# Swaps in a minibinder against a Marinobacter esterase

The target was an esterase from Marinobacter.

Target sequence: MKDMPKIYYLHGFASRFDINSDKLKTLARVGPVYGHDIDYTQGSEDVIEESLDKLMQVNPDLLVGTSMGGWLAGILGAEAGIPFVAINPVTEPAHALKSWIGPGVDHQGQAYQLTDEVVSSYYPFTHYGSGLVLLDQGDELLPWNDTVRELGGYFSVHSFEGGSHRFEHMEEALELVREHVKD

Starting minibinder sequence: EELYVPVRNVNKSSPPPRRVPLRVTPRATRVSKNVYDIEVDLDGFEFLENANLIRVVVFREDEKGKFRLNDFFRFRRDELPGDRVFVRVEVRE

Co-folded model of the target and the binder:
Amino acid sequence: MKDMPKIYYLHGFASRFDINSDKLKTLARVGPVYGHDIDYTQGSEDVIEESLDKLMQVNPDLLVGTSMGGWLAGILGAEAGIPFVAINPVTEPAHALKSWIGPGVDHQGQAYQLTDEVVSSYYPFTHYGSGLVLLDQGDELLPWNDTVRELGGYFSVHSFEGGSHRFEHMEEALELVREHVKD
Amino acid sequence: EELYVPVRNVNKSSPPPRRVPLRVTPRATRVSKNVYDIEVDLDGFEFLENANLIRVVVFREDEKGKFRLNDFFRFRRDELPGDRVFVRVEVRE
């Protein structure tokens, strides 16, 4: 087998790692995709430490994350020296997560409790590392213009007309991803 | 070996927490074939007085010369008796 890059995927708040999703199947055309279920209600340092343990086990060549996972991909990428792709990322999680404080139900139907203390533990998107930012202009949750303003001075940013917060341009983005992992 | 030191402001009404990377040249002593004792002197880094957490991140160099994450260690500020951090690292494959 040729040396395809190993990709580690980081999902968003109240979601899970689903290798069978259309987005991840498309991403897998670049290389094998790994990941784990992330519980963001445990706070930033526990999330980061758990993820670093997984990265040591997998030794990936690229991190890719969506929404809150985009934030995490940046943090981990800068810290572990791994290039990252942040898709529709949260740039200020302490602000963005405030509306979810309290009890809720995750994607799998499991109850969660998000505290103000946990939300406050999350710090802004990294300004370091080798990053590529991908944005759908139709993102109904995170205004793409704000993300360009926040991150465009630090990372390469590419936006797509239309789409949504879930990101609907993974196939169109594959070549950008392939080029970024080679850099 | 690269040292990364998160600095966090825990007051909600203040600026949000921030990360401040530190890059220092550690003193490494080989203990055995793949095991090293690493000492990092933190003295002289003024913002460390405000740090809640210190994370030491250790990289190994692979056969292509690329640095790979090897290990990490977390210390709370109250767990450090002085201005030095000591960790023992086994180099991973």

All structures and binding outcomes described here were computed, and none was measured.

## L69F

The first design carried L69F, in strand 6 of the binder, and ranked about the same as the start. Leu69 had rested against target Met56 and Ala80. The larger phenylalanine kept those contacts and also reached target Leu52 and Leu55. An aromatic ring evidently fitted this hydrophobic patch, but the wider contact brought no clear predicted benefit, and the starting design was retained.

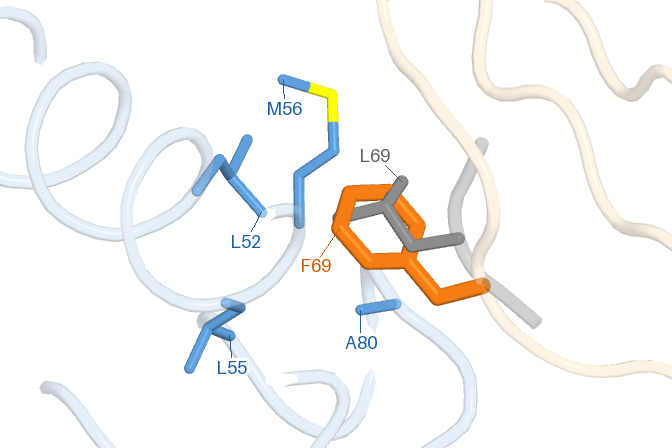
L69F beside target Leu52, Leu55, Met56 and Ala80, with the old side chain in gray, the new one in orange and target residues in blue. Dashes in these pictures mark polar contacts in a single prediction; some don't hold up in repeat predictions, and the text doesn't count them.

## R74L

Predicted affinity decreased with R74L, also in strand 6. Binder Arg74 had lain against target Glu49 and formed a salt bridge with it. With leucine there, the binder could not be placed reliably on the target. Leucine has no charge to offer a carboxylate, so the missing ion pair was the likely cause. Arg74 stayed.

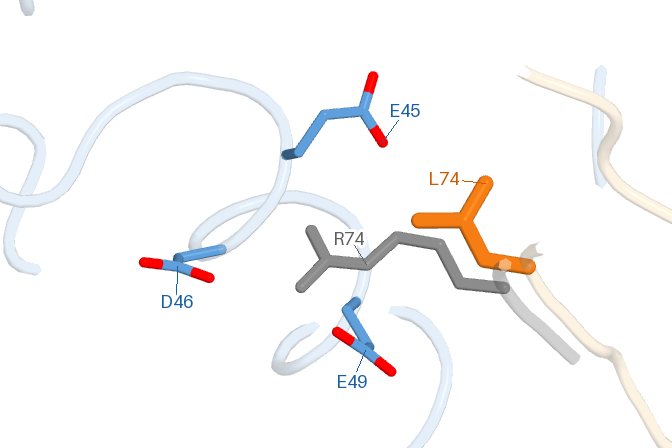
R74L with target Glu45, Asp46 and Glu49.

## P6R/R19P

The pair P6R/R19P ranked better than the start and became the best design so far. In strand 1, Pro6 had made no lasting contact, whereas Arg6 donated a hydrogen bond to the backbone of target Ala78. At loop position 19, proline gave up arginine's salt bridge to target Glu79 but stayed against target Tyr123.

The binder also shifted. Its Arg8 now paired with target Glu79 and hydrogen-bonded to Tyr123, and its Arg18 bonded to the backbone of target Phe125, while binder Pro17 and Leu53 lost their packing. Arg8 may have taken over the charge pairing from Arg19, though neither swap could be credited separately.

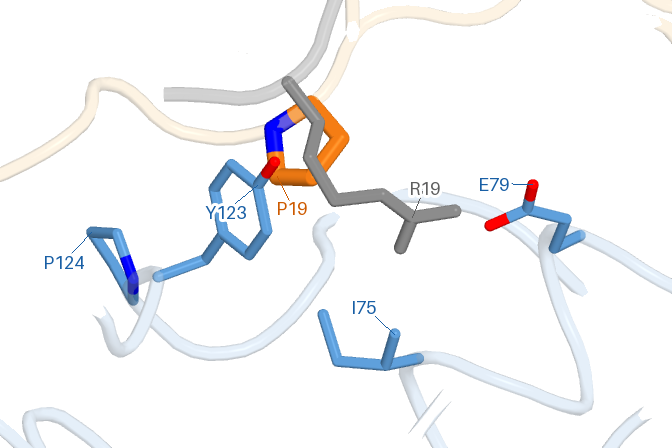
R19P with target Ile75, Glu79, Tyr123 and Pro124.

## R60Y

R60Y, in strand 5, was predicted to be very harmful and was discarded. Arg60 had only grazed target Asn59, and tyrosine found no steady partner. Binder Val57 lost contact with target Glu79, and binder Leu69 with target Ala80, although other contacts appeared. The faint contact at position 60 did not explain so large a decline.

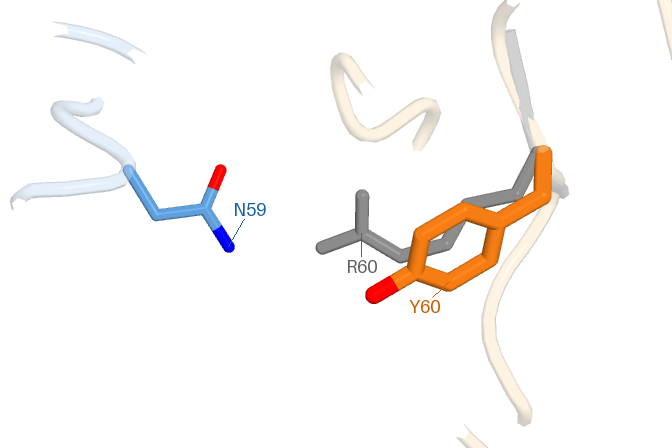
R60Y near target Asn59.

## L69F/F72Y/P81L

The modelled interaction got stronger with L69F/F72Y/P81L, and all three swaps were carried forward. Phe69 added target Leu52 to the patch that leucine had covered. Nearby in strand 6, Tyr72 preserved phenylalanine's contacts with target Glu49, Leu52, Asp53 and Met56, and added hydrogen bonds to Asp53 and the Glu49 backbone. Binder loop position 81 had no stable contact before or after.

Tyrosine plausibly suited this partly nonpolar, partly acidic helix by supplying both a ring and a hydroxyl. L69F alone had been neutral earlier, but the contribution of F72Y was never isolated.

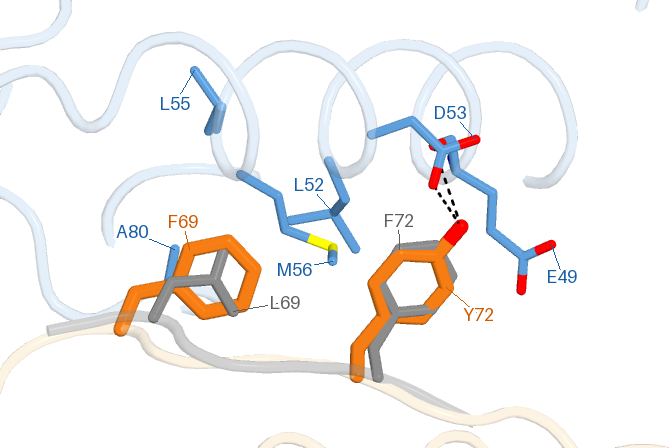
F72Y and L69F with target Glu49, Leu52, Asp53, Leu55, Met56 and Ala80.

## N11P/V20I

With the loop swaps N11P/V20I, the design ranked worse than the best so far and was dropped. Pro11 met target Tyr123, where asparagine had had no regular partner, while Ile20 lost valine's light touch on target Tyr128. Binder Lys12 also let go of target Glu45 and Asp46. Proline restricts the backbone and lacks an amide hydrogen, so it may have reshaped the loop unfavorably, but it was not tested alone.

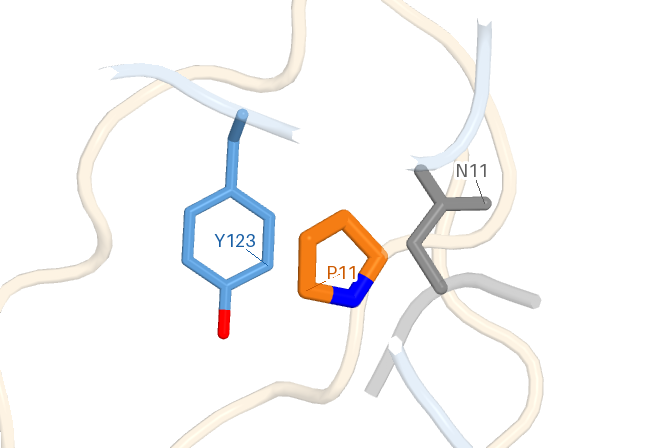
N11P beside target Tyr123.

## F69K/R74A

Predicted affinity was far lower for F69K/R74A, and neither swap was kept. Phe69 had covered target Leu52, Leu55, Met56 and Ala80, and Arg74 had paired with target Glu49. The variant gave no trustworthy bound arrangement. Lysine would have brought a charge into a hydrophobic patch, and alanine could not form the salt bridge, so either or both may have been responsible.

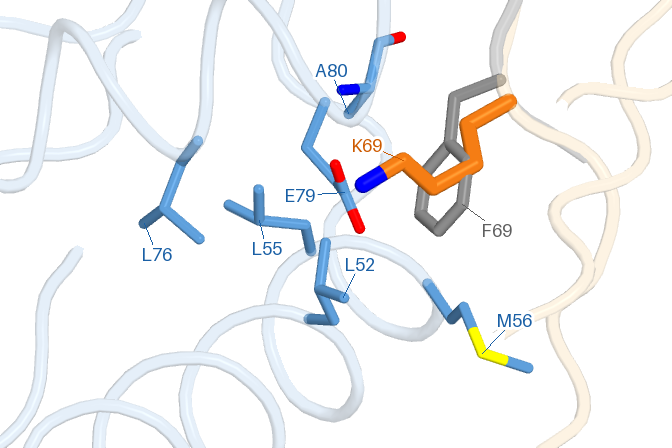
F69K, overlaid on the earlier design's pose, with target Leu52, Leu55, Met56, Leu76, Glu79 and Ala80.

## P16A

The loop swap P16A was predicted to be harmless, leaving the ranking essentially unchanged. Pro16 had leaned on target Tyr123, whereas alanine merely brushed Tyr123 and Pro124. Binder Tyr72 also lost its hydrogen bond to the backbone of target Glu49. Neither lost interaction seemed essential at this stage, but with nothing gained, Pro16 remained.

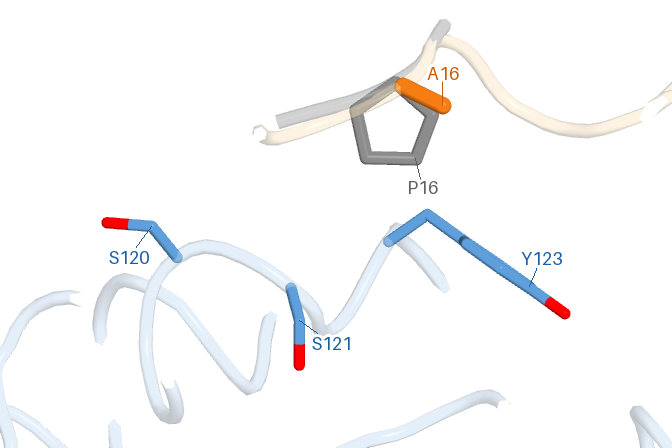
P16A with target Ser120, Ser121 and Tyr123.

## V20I/F59N

V20I/F59N increased predicted affinity, giving a new best design so far. Ile20 settled against target Tyr128, which valine had scarcely reached. In strand 5, Phe59 had made a nonpolar contact with target Ala80, and the binder's new Asn59 hydrogen-bonded to that residue's backbone instead. Ala80 ends a target helix, a place where backbone carbonyls are often free to accept a hydrogen bond.

Elsewhere, the backbone of binder Asn11 gained a hydrogen bond to target Tyr123, while binder Lys12 lost its salt bridge to target Asp46. V20I had also appeared in a design that ranked worse, so it did not ensure a gain, and the credit belonged to the pair.

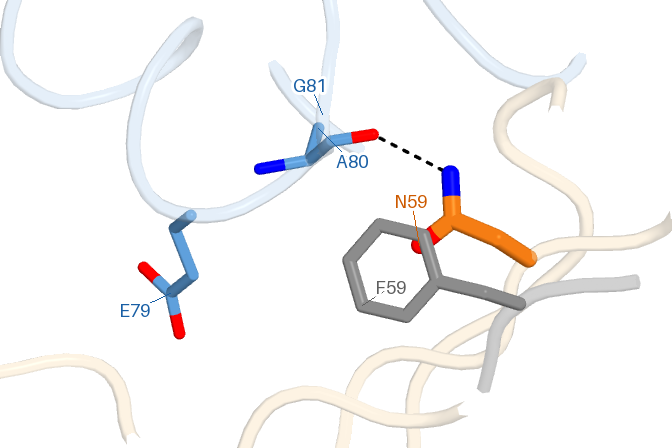
F59N with target Glu79, Ala80 and Gly81.

## V10I

The design with V10I ranked better again and was carried forward. Both valine and isoleucine at this loop position lay against target Glu45. The extra carbon may have fitted the nonpolar stem of the glutamate more closely or steadied the loop, but the unchanged contacts left the reason open.

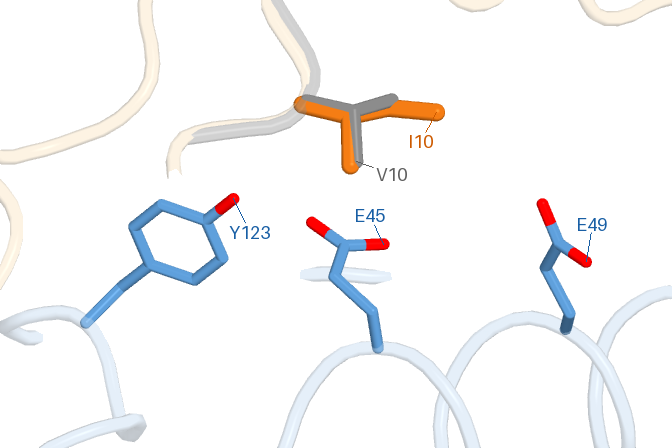
V10I with target Glu45, Glu49 and Tyr123.

## R6K/R60S

The modelled interaction got weaker with R6K/R60S, so both arginines were retained. Arg6 had by now come to rest against target Glu79, whereas Lys6 hydrogen-bonded to the backbone of target Ala78 and Glu79. Ser60 lacked arginine's marginal contact with target Asn59, and binder Arg68 lost its hydrogen bonds to that same residue. Removing Arg60 may have contributed, given the result for R60Y, but the two swaps were not separated.

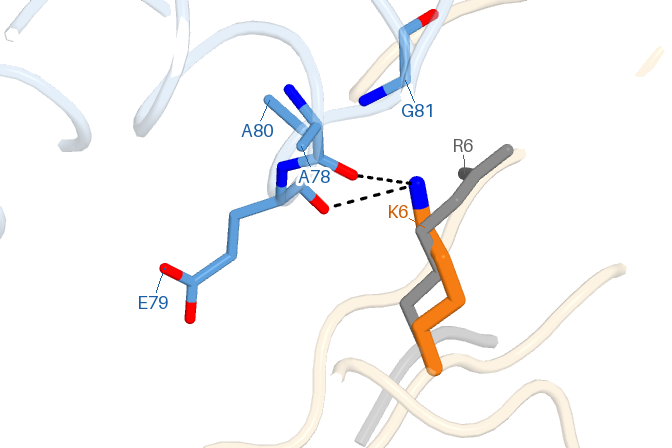
R6K with target Ala78, Glu79, Ala80 and Gly81.

## P19E

P19E lowered predicted affinity sharply and was rejected. Pro19 had nestled against target Ile75 and Tyr123, while glutamate only skimmed target Tyr128. Binder Asn11 lost its backbone hydrogen bond to target Tyr123, and binder Pro16 left target Ser121. New contacts from binder Lys12 and Pro15 did not compensate.

Arginine had once occupied position 19 and paired with target Glu79. A negative charge near that glutamate, together with the loss of proline's compact ring, probably made this a poor match.

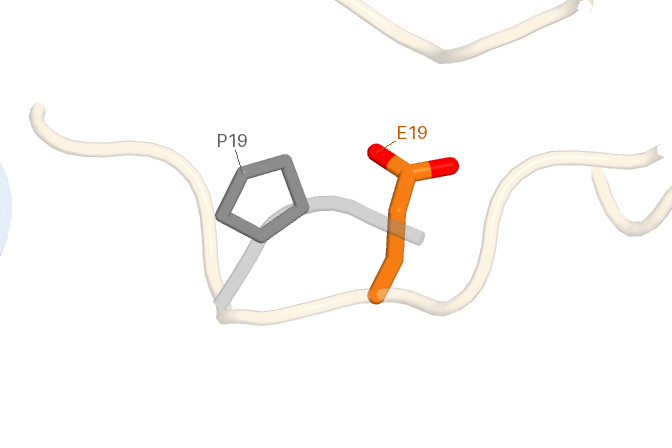
P19E, with the old binder overlaid on the new pose and no target residue close enough to draw.

## P17L/K66V/R68W

The combination P17L/K66V/R68W ranked far worse and was not kept. In strand 6, Lys66 and Arg68 had both formed salt bridges with target Asp61, and Arg68 had hydrogen-bonded to the side chain and backbone of target Asn59. In the binder's loop, Pro17 had made only glancing contact with target Tyr123 and Pro124. No dependable pose emerged for the variant. Removing the positive charges facing Asp61 was a plausible cause, although an effect of P17L could not be excluded.

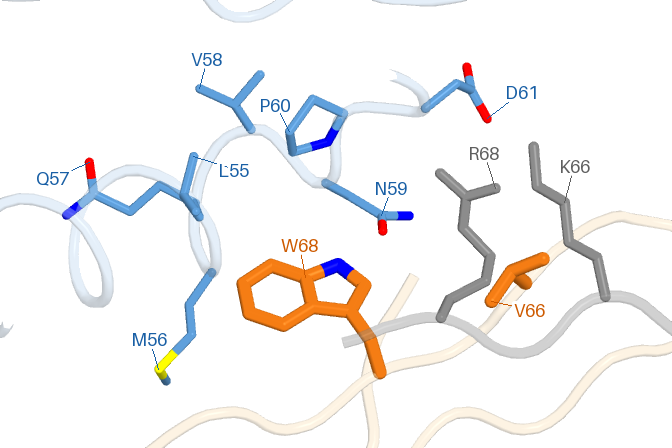
R68W and K66V, overlaid on the earlier design's pose, with target Leu55 through Asp61.

## P21V/R60Y

Predicted affinity decreased greatly with P21V/R60Y, leaving the best design so far in place. The binder's loop residue Pro21 had fitted against target Ala78, Glu79 and Tyr128, and valine held none of these contacts. Tyr60, like arginine, hardly reached target Asn59. Binder Arg8 also lost its salt bridge to target Glu45. The lost proline packing may have mattered, but R60Y alone had already been predicted to be very harmful, so the cost of P21V remained uncertain.

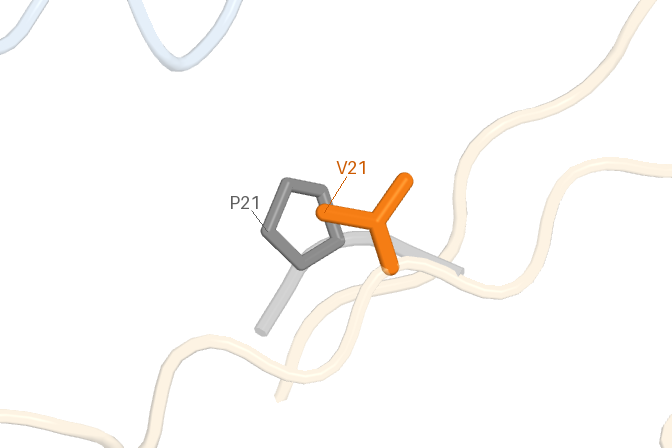
P21V, with the old binder superimposed on the new pose and no target residue near enough to show.

## R18K/R68I/F69M

R18K/R68I/F69M made the modelled interaction much weaker and was set aside. Binder Arg18 had stretched from its loop along target Pro124, Thr126 and His127, hydrogen-bonding to His127 and the Phe125 backbone. Arg68 had engaged target Asn59 and Asp61, and Phe69 had filled the hydrophobic patch around target Met56.

The variant could not be positioned with confidence. Lysine keeps the charge but lacks arginine's broad hydrogen-bonding group, isoleucine has no polar group, and methionine is more flexible than a ring. Any of these differences could have contributed.

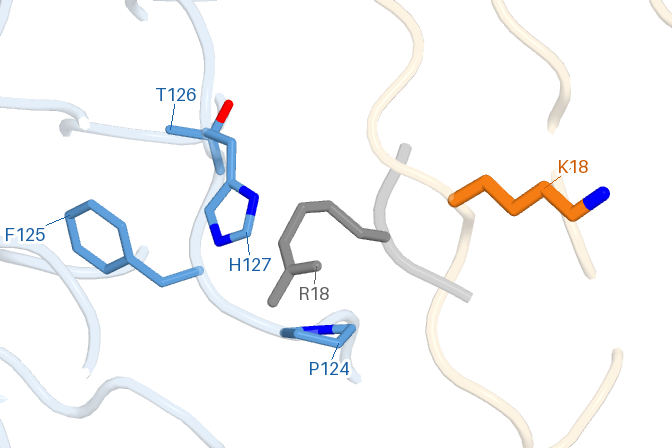
R18K, overlaid on the earlier design's pose, with target Pro124, Phe125, Thr126 and His127.

## The resulting design

The best design overall was the one obtained with V10I. It carried P6R/V10I/R19P/V20I/F59N/L69F/F72Y/P81L, ranked far better than the start and had a confidently predicted interface.

Final sequence: EELYVRVRNINKSSPPPRPIPLRVTPRATRVSKNVYDIEVDLDGFEFLENANLIRVVVNREDEKGKFRFNDYFRFRRDELLGDRVFVRVEVRE

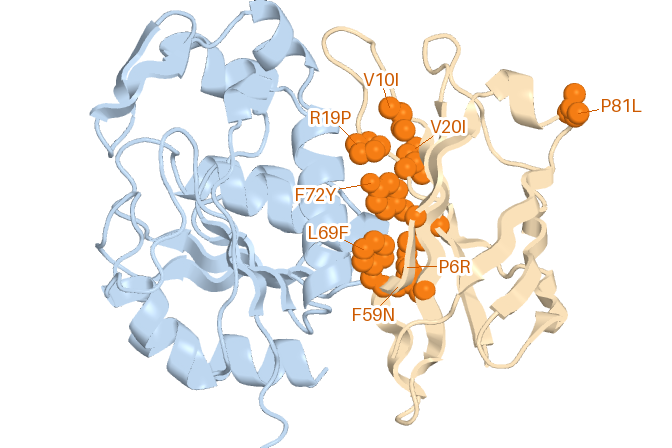
The whole final complex, with the target in pale blue, the binder in pale orange and the side chains that differ from the start as orange spheres.

## What the predictions favored

The predictions favored hydrophobic packing bordered by positive charge. Rings at binder positions 69 and 72 covered the target surface around Leu52 and Met56, with Tyr72 also hydrogen-bonding to target Asp53. Binder Arg8, Arg55 and Arg74 served the acidic group of target Glu45, Glu49 and Glu79, while binder Lys66 and Arg68 faced target Asp61. Of these charged positions, only 74 was tested alone.

Along the target loop from Tyr123 to Tyr128, the favored binder had a hydrogen-bonding Arg18 followed by nonpolar Pro19, Ile20 and Pro21. Isoleucine was preferred to valine at position 10. Binder Arg6 and Asn59 met the helix end at target Glu79 and Ala80, though each arrived with another swap.

The clearest things to avoid were leucine in place of binder Arg74, glutamate at position 19 and tyrosine in place of Arg60, despite that arginine's minimal contact. Combined swaps also argued, less directly, against a charge at position 69, proline at position 11 and removing the basic side chains at positions 66 and 68.